# Side-chain swaps in a nanobody against a Flavobacteriaceae death domain-containing protein

The target was a death domain-containing protein from Flavobacteriaceae.

Target sequence: MGRILFYLIVFILLGSCKQQASTEAVIEKAEEFFSVDSLPKPNEINDQALTILKEWQEFNGLETTFESLYRVANREDLELVIEDLIEKQKTLEASTYPTTFDKPQIKSRQKVFKTYILKTKGNLEYRSGTKASTIEMINAYNAFRNQFNVIVNSQLDTTLILSE

Starting nanobody, numbered sequentially along the chain: QLQLVESGGGLVQAGGSLRLSCTASGRTFVMGWFRQGPGKEREFVALIRVYLSSKYYADSVKGRFTISRDNAKNTLYLQMNSLKSEDTAVYYCAAGEYFSDDESDYDYWGKGTRVTVSS

The two are predicted to dock like this:
């Protein structure tokens, strides 16, 4: 009789401890994150540039990581995207650039983008100004994407002038 | 899991037009169209990045086919113009994470919709 009552008491105590942990986690996730629907939309890359860029695996890896930014639901998701952007940008810098895009103008746009990735990382750590720096980072990436358009359009114009 | 449902296939005369649709049950990053003609291997047709809108086409369809997407309806389209008998195939909608013309990079596939181009 006493051993059965002891097991019932232990079972009740164990059951009670499991219900308190879930409420705090839900509250912490809800408070401070912006909607991705409010972020600037990406600019398009034209077909001529995309024909070249599709062969550049490291650029396509960076593009995929950047797209995931529009699916973040909380600060932790954004932290993971930022860390992956840092690694993809480093991989891109170490890659073989297509001859057409091995240009100072492309590398200058990359440096600006890298600056705003790191600014956003810092703002995440201090929990201040994260939406504003994310918008700046997106604008820098759009300028980087547009630089491919500028180069292919500029080379077409030069080819037409030189050809007669 | 992500489900893809194609529609809009049918019989059309050479030189005609047809519009295929594919509705996705969830979010994805890259969507594409592949096709398999009679007695042929499945081949790439077109792909699009869902959020960045980058598009890429097989050489055989450039200038005739247009890939597009309605993000509100989560629906992929393929507008096919100036159709040729060589375009006769079962057309498959596919989804994945990578900007690739290799079918092995696509994780989700529809059942296909048949397009027949008569001369």
């Amino acid at each position: 009789m006493g051993r059965i009552l002891f097991y019932l008491i232990v079972f009740i105590l164990l059951g009670s401890c499991k219900q308190q942990a879930s409420t705090e986690a839900v509250i912490e996730k809800a408070e401070e994150f912006f909607s991705v629907d409010s972020l600037p939309k990406p600019n398009e890359i034209n077909d001529q540039a995309l024909t070249i860029l599709k062969e550049w695996q490291e650029f396509n890896g960076l593009e995929t990581t950047f797209e995931s930014l529009y699916r973040v639901a909380n600060r932790e998701d954004l932290e993971l995207v930022i860390e992956d952007l840092i690694e993809k940008q480093k991989t891109l810098e170490a890659s073989t650039y297509p001859t057409t895009f091995d240009k100072p103008q492309i590398k200058s746009r990359q440096k600006v983008f890298k600056t705003y990735i790191l600014k956003t990382k810092g703002n995440l750590e201090y929990r201040s100004g994260t939406k504003a720096s994310t918008i700046e980072m997106i604008n820098a990436y759009n300028a980087f994407r547009n630089q491919f358009n500028v180069i292919v359009n500029s080379q077409l114009d030069t080819t037409l002038i030189l050809s007669e | 899991q992500l489900q893809l449902v194609e529609s809009g296939g049918g019989l059309v005369q050479a030189g005609g037009s047809l519009r295929l649709s594919c509705t996705a049950s969830g979010r994805t990053f890259v969507m594409g169209w592949f096709r398999q003609g009679p007695g042929k291997e499945r081949e790439f047709v077109a792909l699009i990045r869902v959020y960045l809108s980058s598009k890429y086409y097989a050489d055989s369809v450039k200038g005739r086919f247009t890939i597009s997407r309605d993000n509100a309806k989560n629906t992929l389209y393929l507008q096919m113009n100036s159709l040729k008998s060589e375009d006769t195939a079962v057309y498959y909608c596919a989804a994945g994470e990578y900007f690739s013309d290799d079918e092995s990079d696509y994780d989700y596939w529809g059942k296909g919709t048949r397009v027949t181009v008569s001369s």

All structures and all effects of sequence changes were inferred from computational predictions, and none was measured.

## CDR2 and its neighbours

The Y56R variant was predicted to bind far worse than the starting design. Binder Y56, at the end of the CDR2 region, had rested against target K54, and with arginine there the nanobody could not be placed reliably. Repulsion between arginine and lysine was a plausible cause.

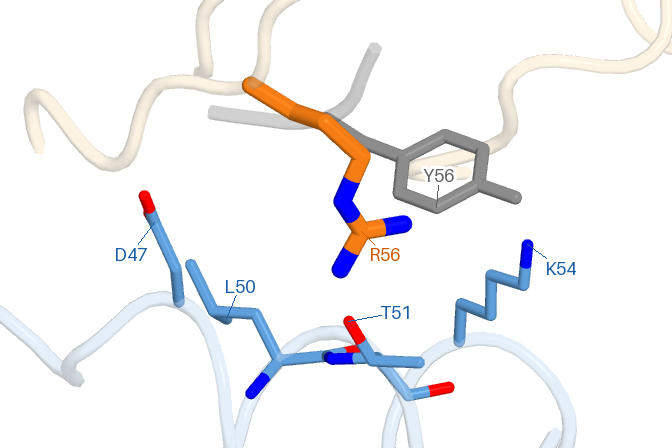
The Y56R swap near target D47, L50, T51 and K54, with the old side chain in gray, the new one in orange and target residues in blue. Each close-up shows one of several predicted models, with close polar atoms joined by dashes; some don't hold up in repeat predictions, and the text doesn't count them.

Swapping R49Y also gave worse predicted binding than the start. Tyrosine kept the hydrogen bonds that binder R49 had made to target T64 and the backbone of target N60, but could not replace its salt bridge to target E67. This acidic patch, which included E63, probably favored a positive side chain.

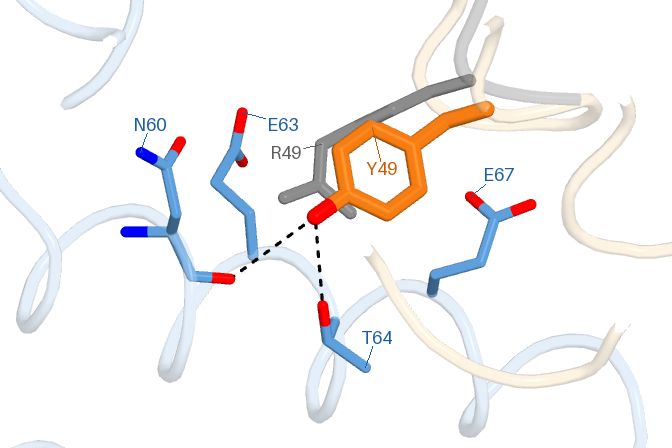
The R49Y swap beside target N60, E63, T64 and E67.

Together, Y56D and F99E were predicted to bind worse than the start. Both original rings had lain against target K54, with binder F99 in CDR3 also reaching target N60. Although carboxylates can pair with lysine, neither new residue held a stable contact, and the nanobody shifted on the target. The effects of the two swaps could not be separated.

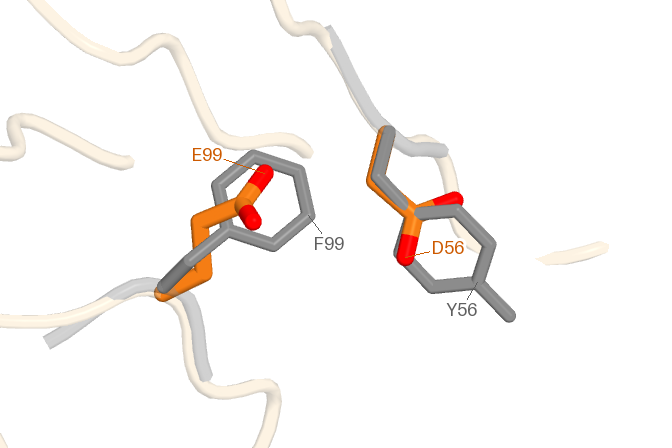
The F99E and Y56D swaps, with the old binder laid onto the new pose and no target residue close enough to be drawn.

A variant carrying L52N and Y56Q was predicted to bind far worse than the start. Binder L52 had nestled among target P42, E63, E67 and R145, while Y56 covered target K54. No reliable complex emerged with the two polar amides. Loss of nonpolar packing may have been responsible, at either position or both.

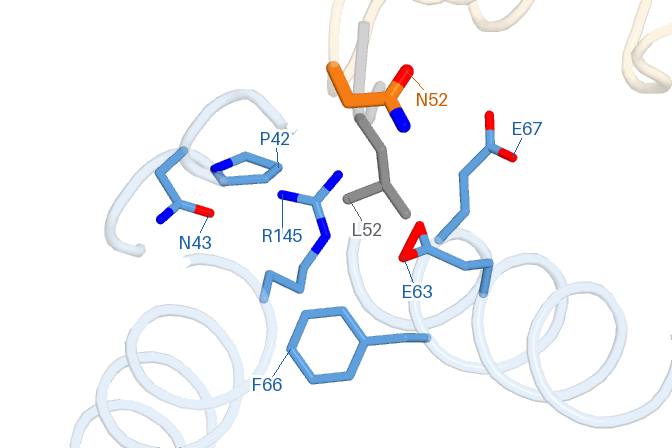
The L52N swap among target P42, N43, E63, F66, E67 and R145.

With S54D, the nanobody was predicted to bind better than the start. Binder S54 had touched target L50 and hydrogen-bonded to target R145. Aspartate kept the L50 contact, formed a salt bridge with R145 and added a hydrogen bond to the backbone of target I45. Elsewhere, binder K55 and K62 gained salt bridges to target E44 and D47, respectively. These gains apparently outweighed the nearby negative charge of target E63, and the variant became the running best.

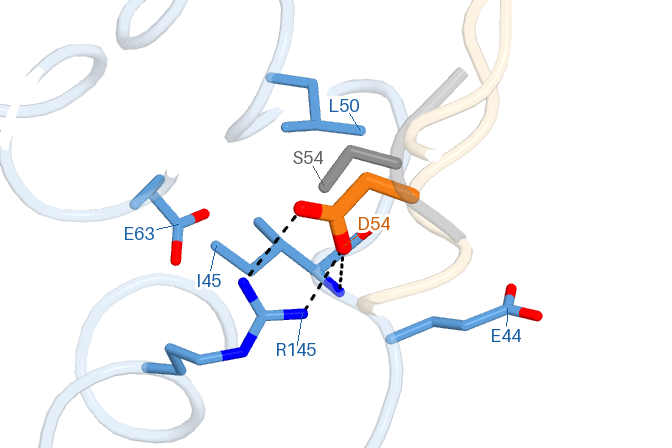
The S54D swap beside target E44, I45, L50, E63 and R145.

## The loops facing target K54 to R71

Adding F29A in CDR1 left predicted binding about level with the running best, and the swap was not retained. The phenyl ring had spread across target T64, E67, S68 and R71, whereas alanine only grazed T64, E67 and R71. Despite its broad contact, the ring seemed dispensable in this design.

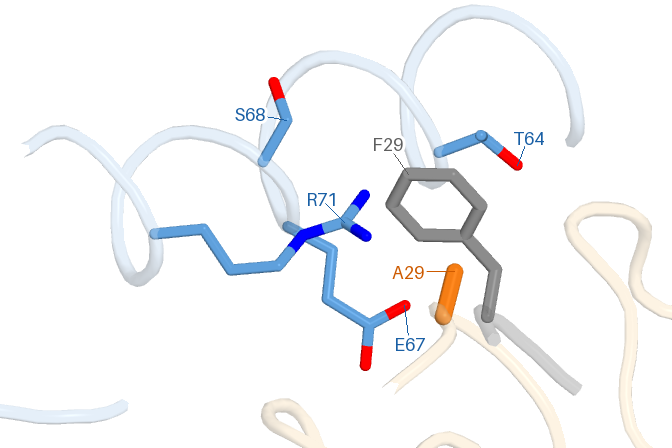
The F29A swap facing target T64, E67, S68 and R71.

The F99I variant was predicted to bind worse than the running best. Binder F99 had leaned on target L50 and K54, but isoleucine found no lasting partner. Binder R49 also lost its hydrogen bond to target N60 and its salt bridge to target E63, so the cost may have come partly from disturbing neighbouring interactions.

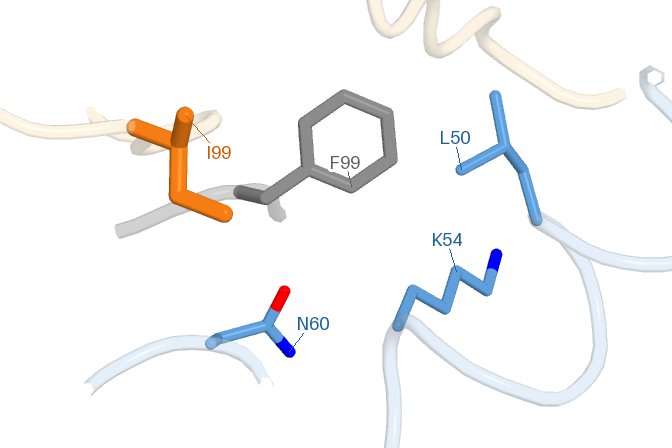
The F99I swap near target L50, K54 and N60.

Predicted binding was far worse than for the running best when R49Y was combined with F99Y. Binder Y49 still made hydrogen bonds but lacked arginine's salt bridges to target E63 and E67, and Y99 met target N60 in place of L50 and K54. The nanobody moved, and its D54 lost contact with target I45. The result agreed with the earlier cost of R49Y alone, although the share due to F99Y was unknown.

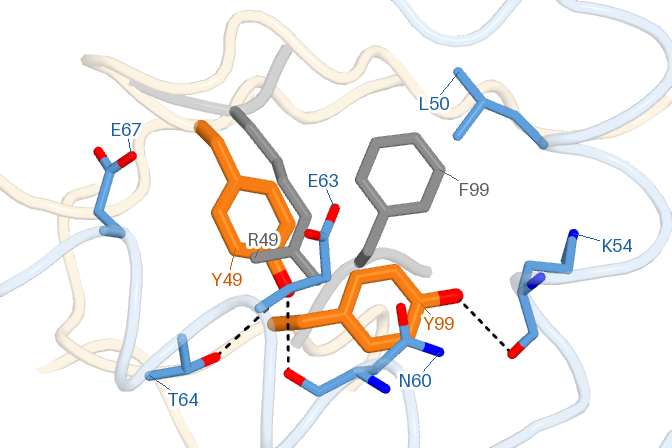
The R49Y and F99Y swaps with target L50, K54, N60, E63, T64 and E67.

The CDR3 swap D101G was predicted to bind worse than the running best. Binder D101 had formed a salt bridge with target K54, and glycine made no persistent contact. The missing charge pair was the simplest explanation, though glycine may also have loosened the loop.

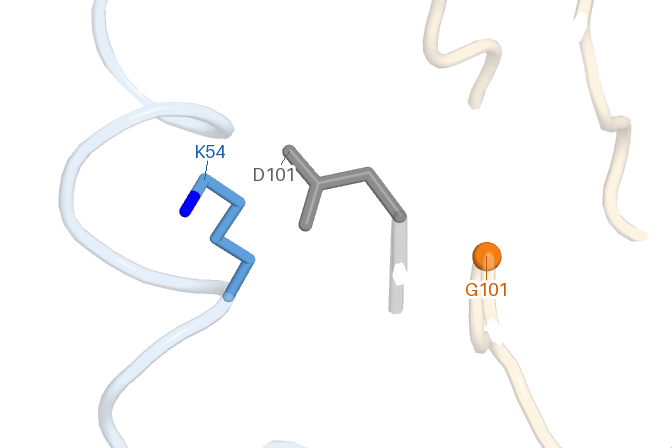
The D101G swap beside target K54.

Pairing F29H with R49H made predicted binding far worse than that of the running best. The original residues had together covered the target helix from N60 to R71, and the variant had no dependable binding position. Histidine is shorter than arginine and mostly neutral, so it was probably a poor partner for target E63 and E67. A contribution from F29H could not be excluded.

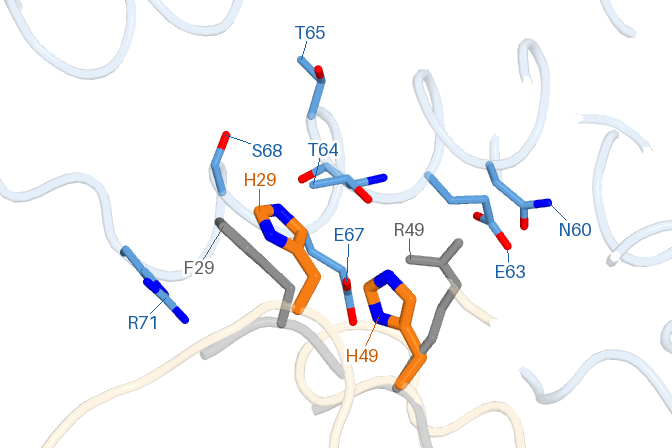
The F29H and R49H swaps, laid onto the earlier design's pose, near target N60, E63, T64, E67, S68 and R71.

For Y51R, the prediction was worse binding than the running best. Binder Y51 had lain against target E67, Y70 and R71. Arginine preserved the packing and backbone hydrogen bond with E67, but left Y70 and brought a positive charge close to R71. Binder L52 also lost its backbone hydrogen bond to target E67. A neutral ring appeared to suit this site better than another cation.

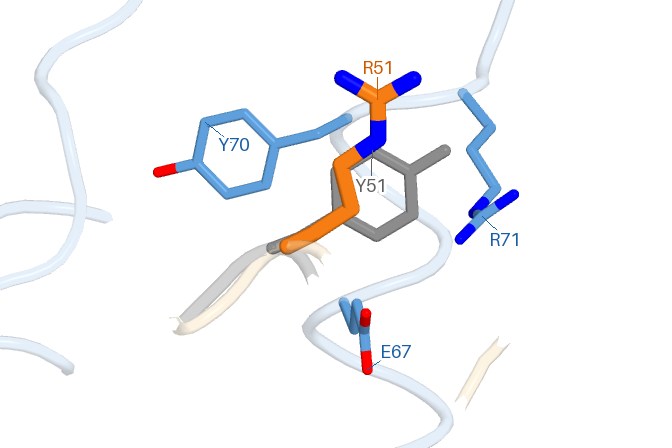
The Y51R swap facing target E67, Y70 and R71.

The variant with F29L and K55T was predicted to bind better than the running best and replaced it, carrying both swaps forward alongside S54D. Leucine touched the same target residues as phenylalanine: T64, E67, S68 and R71. Threonine gave up the salt bridge to target E44 and only brushed target D47 and L50. Binder E97 gained a salt bridge to target R71, while binder L52 and D54 lost some packing. The new bridge may have helped, but neither swap could be credited alone.

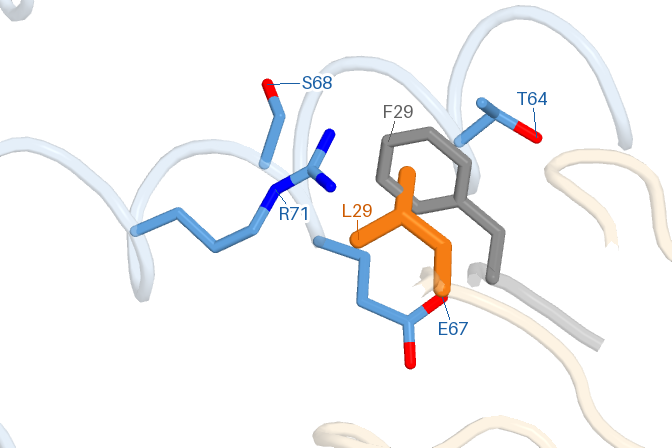
The F29L swap against target T64, E67, S68 and R71.

## The rim of the interface in CDR2 and CDR3

The S53G swap made no appreciable difference to predicted binding, and the running best was kept. Serine and glycine both made only glancing contact with target E44. Binder L52 regained contact with target R145 without evident benefit, and the serine side chain seemed to contribute little.

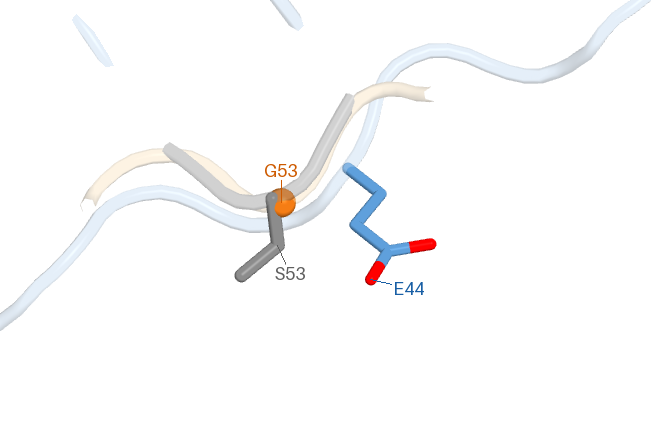
The S53G swap near target E44.

The Y98S variant was predicted to bind about as well as the running best and was not carried forward. Binder Y98 had only skimmed target T64, and serine had no regular contact. The ring probably buried too little surface for its removal to matter.

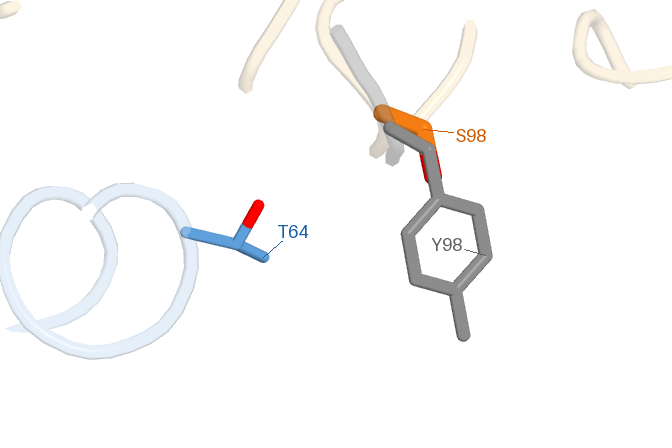
The Y98S swap near target T64.

Introducing F99A gave better predicted binding, and this variant became the running best. By this stage binder F99 had only faint contact with target L50, K54 and N60, and alanine made none that lasted. Binder R49, however, gained hydrogen bonds to target T64 and the N60 backbone, and binder L52 regained target E63. In exchange, binder L29 lost target T64 and binder D54 lost its hydrogen bond to target I45. A small side chain may have let CDR2 settle more favorably. The bulkier isoleucine had not helped here, although it was tried in an earlier design where F99 was more engaged.

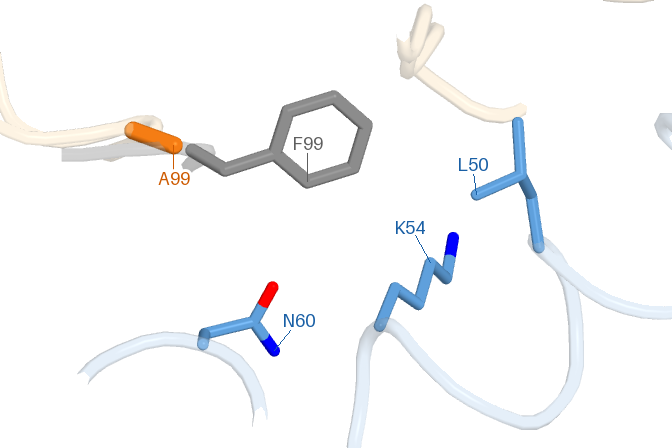
The F99A swap near target L50, K54 and N60.

## CDR1 and CDR2 around target E67

The L29S variant was predicted to bind far worse than the running best. Binder L29 had contacted target E67, S68 and R71, whereas serine reached only E67. Size alone did not explain this, because alanine had been tolerated earlier. Serine's polarity may have been unsuitable, or the intervening swaps may have made the interface more dependent on this position.

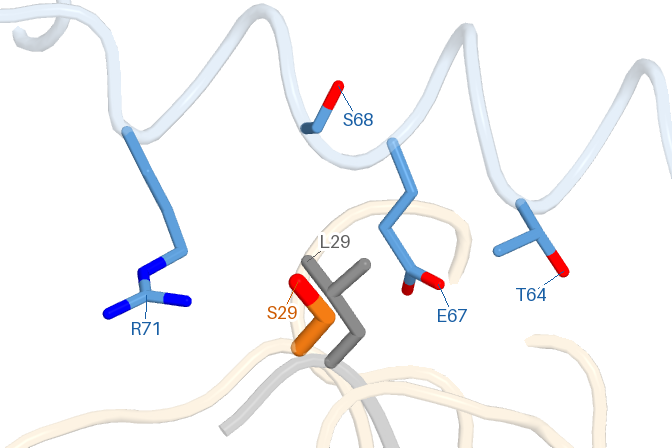
The L29S swap facing target T64, E67, S68 and R71.

Combining Y51H with L52F was predicted to make binding far worse than for the running best. Binder Y51 had rested on target E67, Y70 and R71, while L52 fitted among target P42, E63, F66, E67 and R145. Both had made backbone hydrogen bonds to E67. The variant yielded no trustworthy arrangement to inspect. Phenylalanine may have crowded the leucine site, or histidine may have covered the tyrosine site poorly.

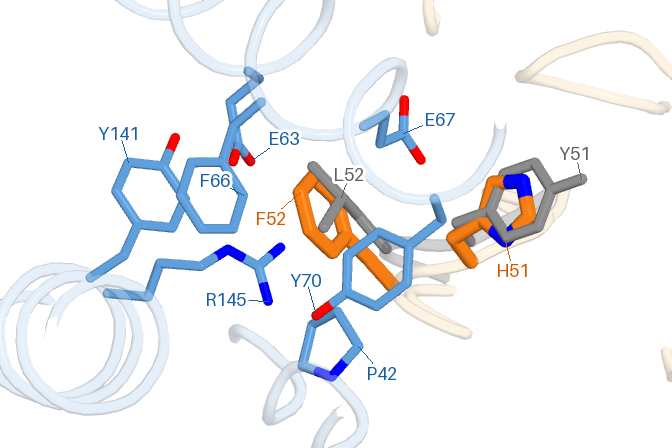
The L52F and Y51H swaps among target P42, E63, F66, E67, Y70, Y141 and R145.

## The whole interface

The best design overall carried F29L, S54D, K55T and F99A. It was predicted to bind far better than the starting nanobody, and its interface was modelled with confidence.

Final sequence: QLQLVESGGGLVQAGGSLRLSCTASGRTLVMGWFRQGPGKEREFVALIRVYLSDTYYADSVKGRFTISRDNAKNTLYLQMNSLKSEDTAVYYCAAGEYASDDESDYDYWGKGTRVTVSS

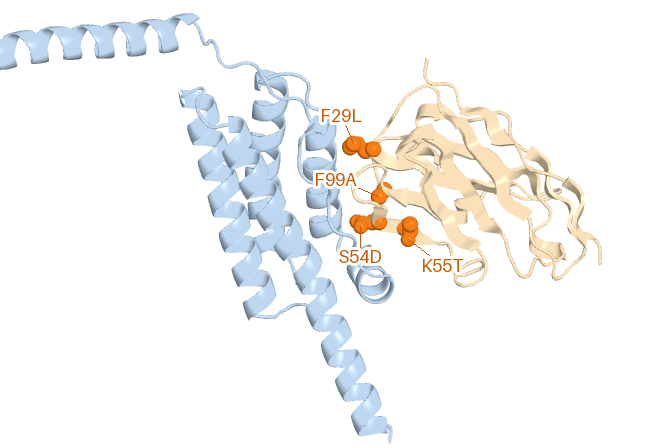
The final complex, with the target in pale blue, the binder in pale orange and the side chains that differ from the start as orange spheres.

The predictions favored a binder centred on target E67, which formed a salt bridge with binder R49 and hydrogen bonds with the backbone of binder V50, Y51 and L52. Around that centre they favored complementary charges: arginine at binder position 49, aspartate at 54 for target R145, and aspartate at 101, which paired with target K54 in an earlier design. Binder E97 also paired with target R71, although it was never varied.

For packing, the favored binder residues were tyrosine at 51 against target Y70 and R71, tyrosine at 56 against target L50 and K54, and a nonpolar residue such as leucine at 29. Leucine at 52 sat beside target P42 and F66, but was only changed together with other positions. Alanine was preferred at binder position 99 once the ring there had little contact, and positions 53 and 98 tolerated smaller residues. The predictions argued against placing arginine beside target K54 or R71, removing the charge at binder position 49 or 101, and exchanging the main packing residues for small polar ones.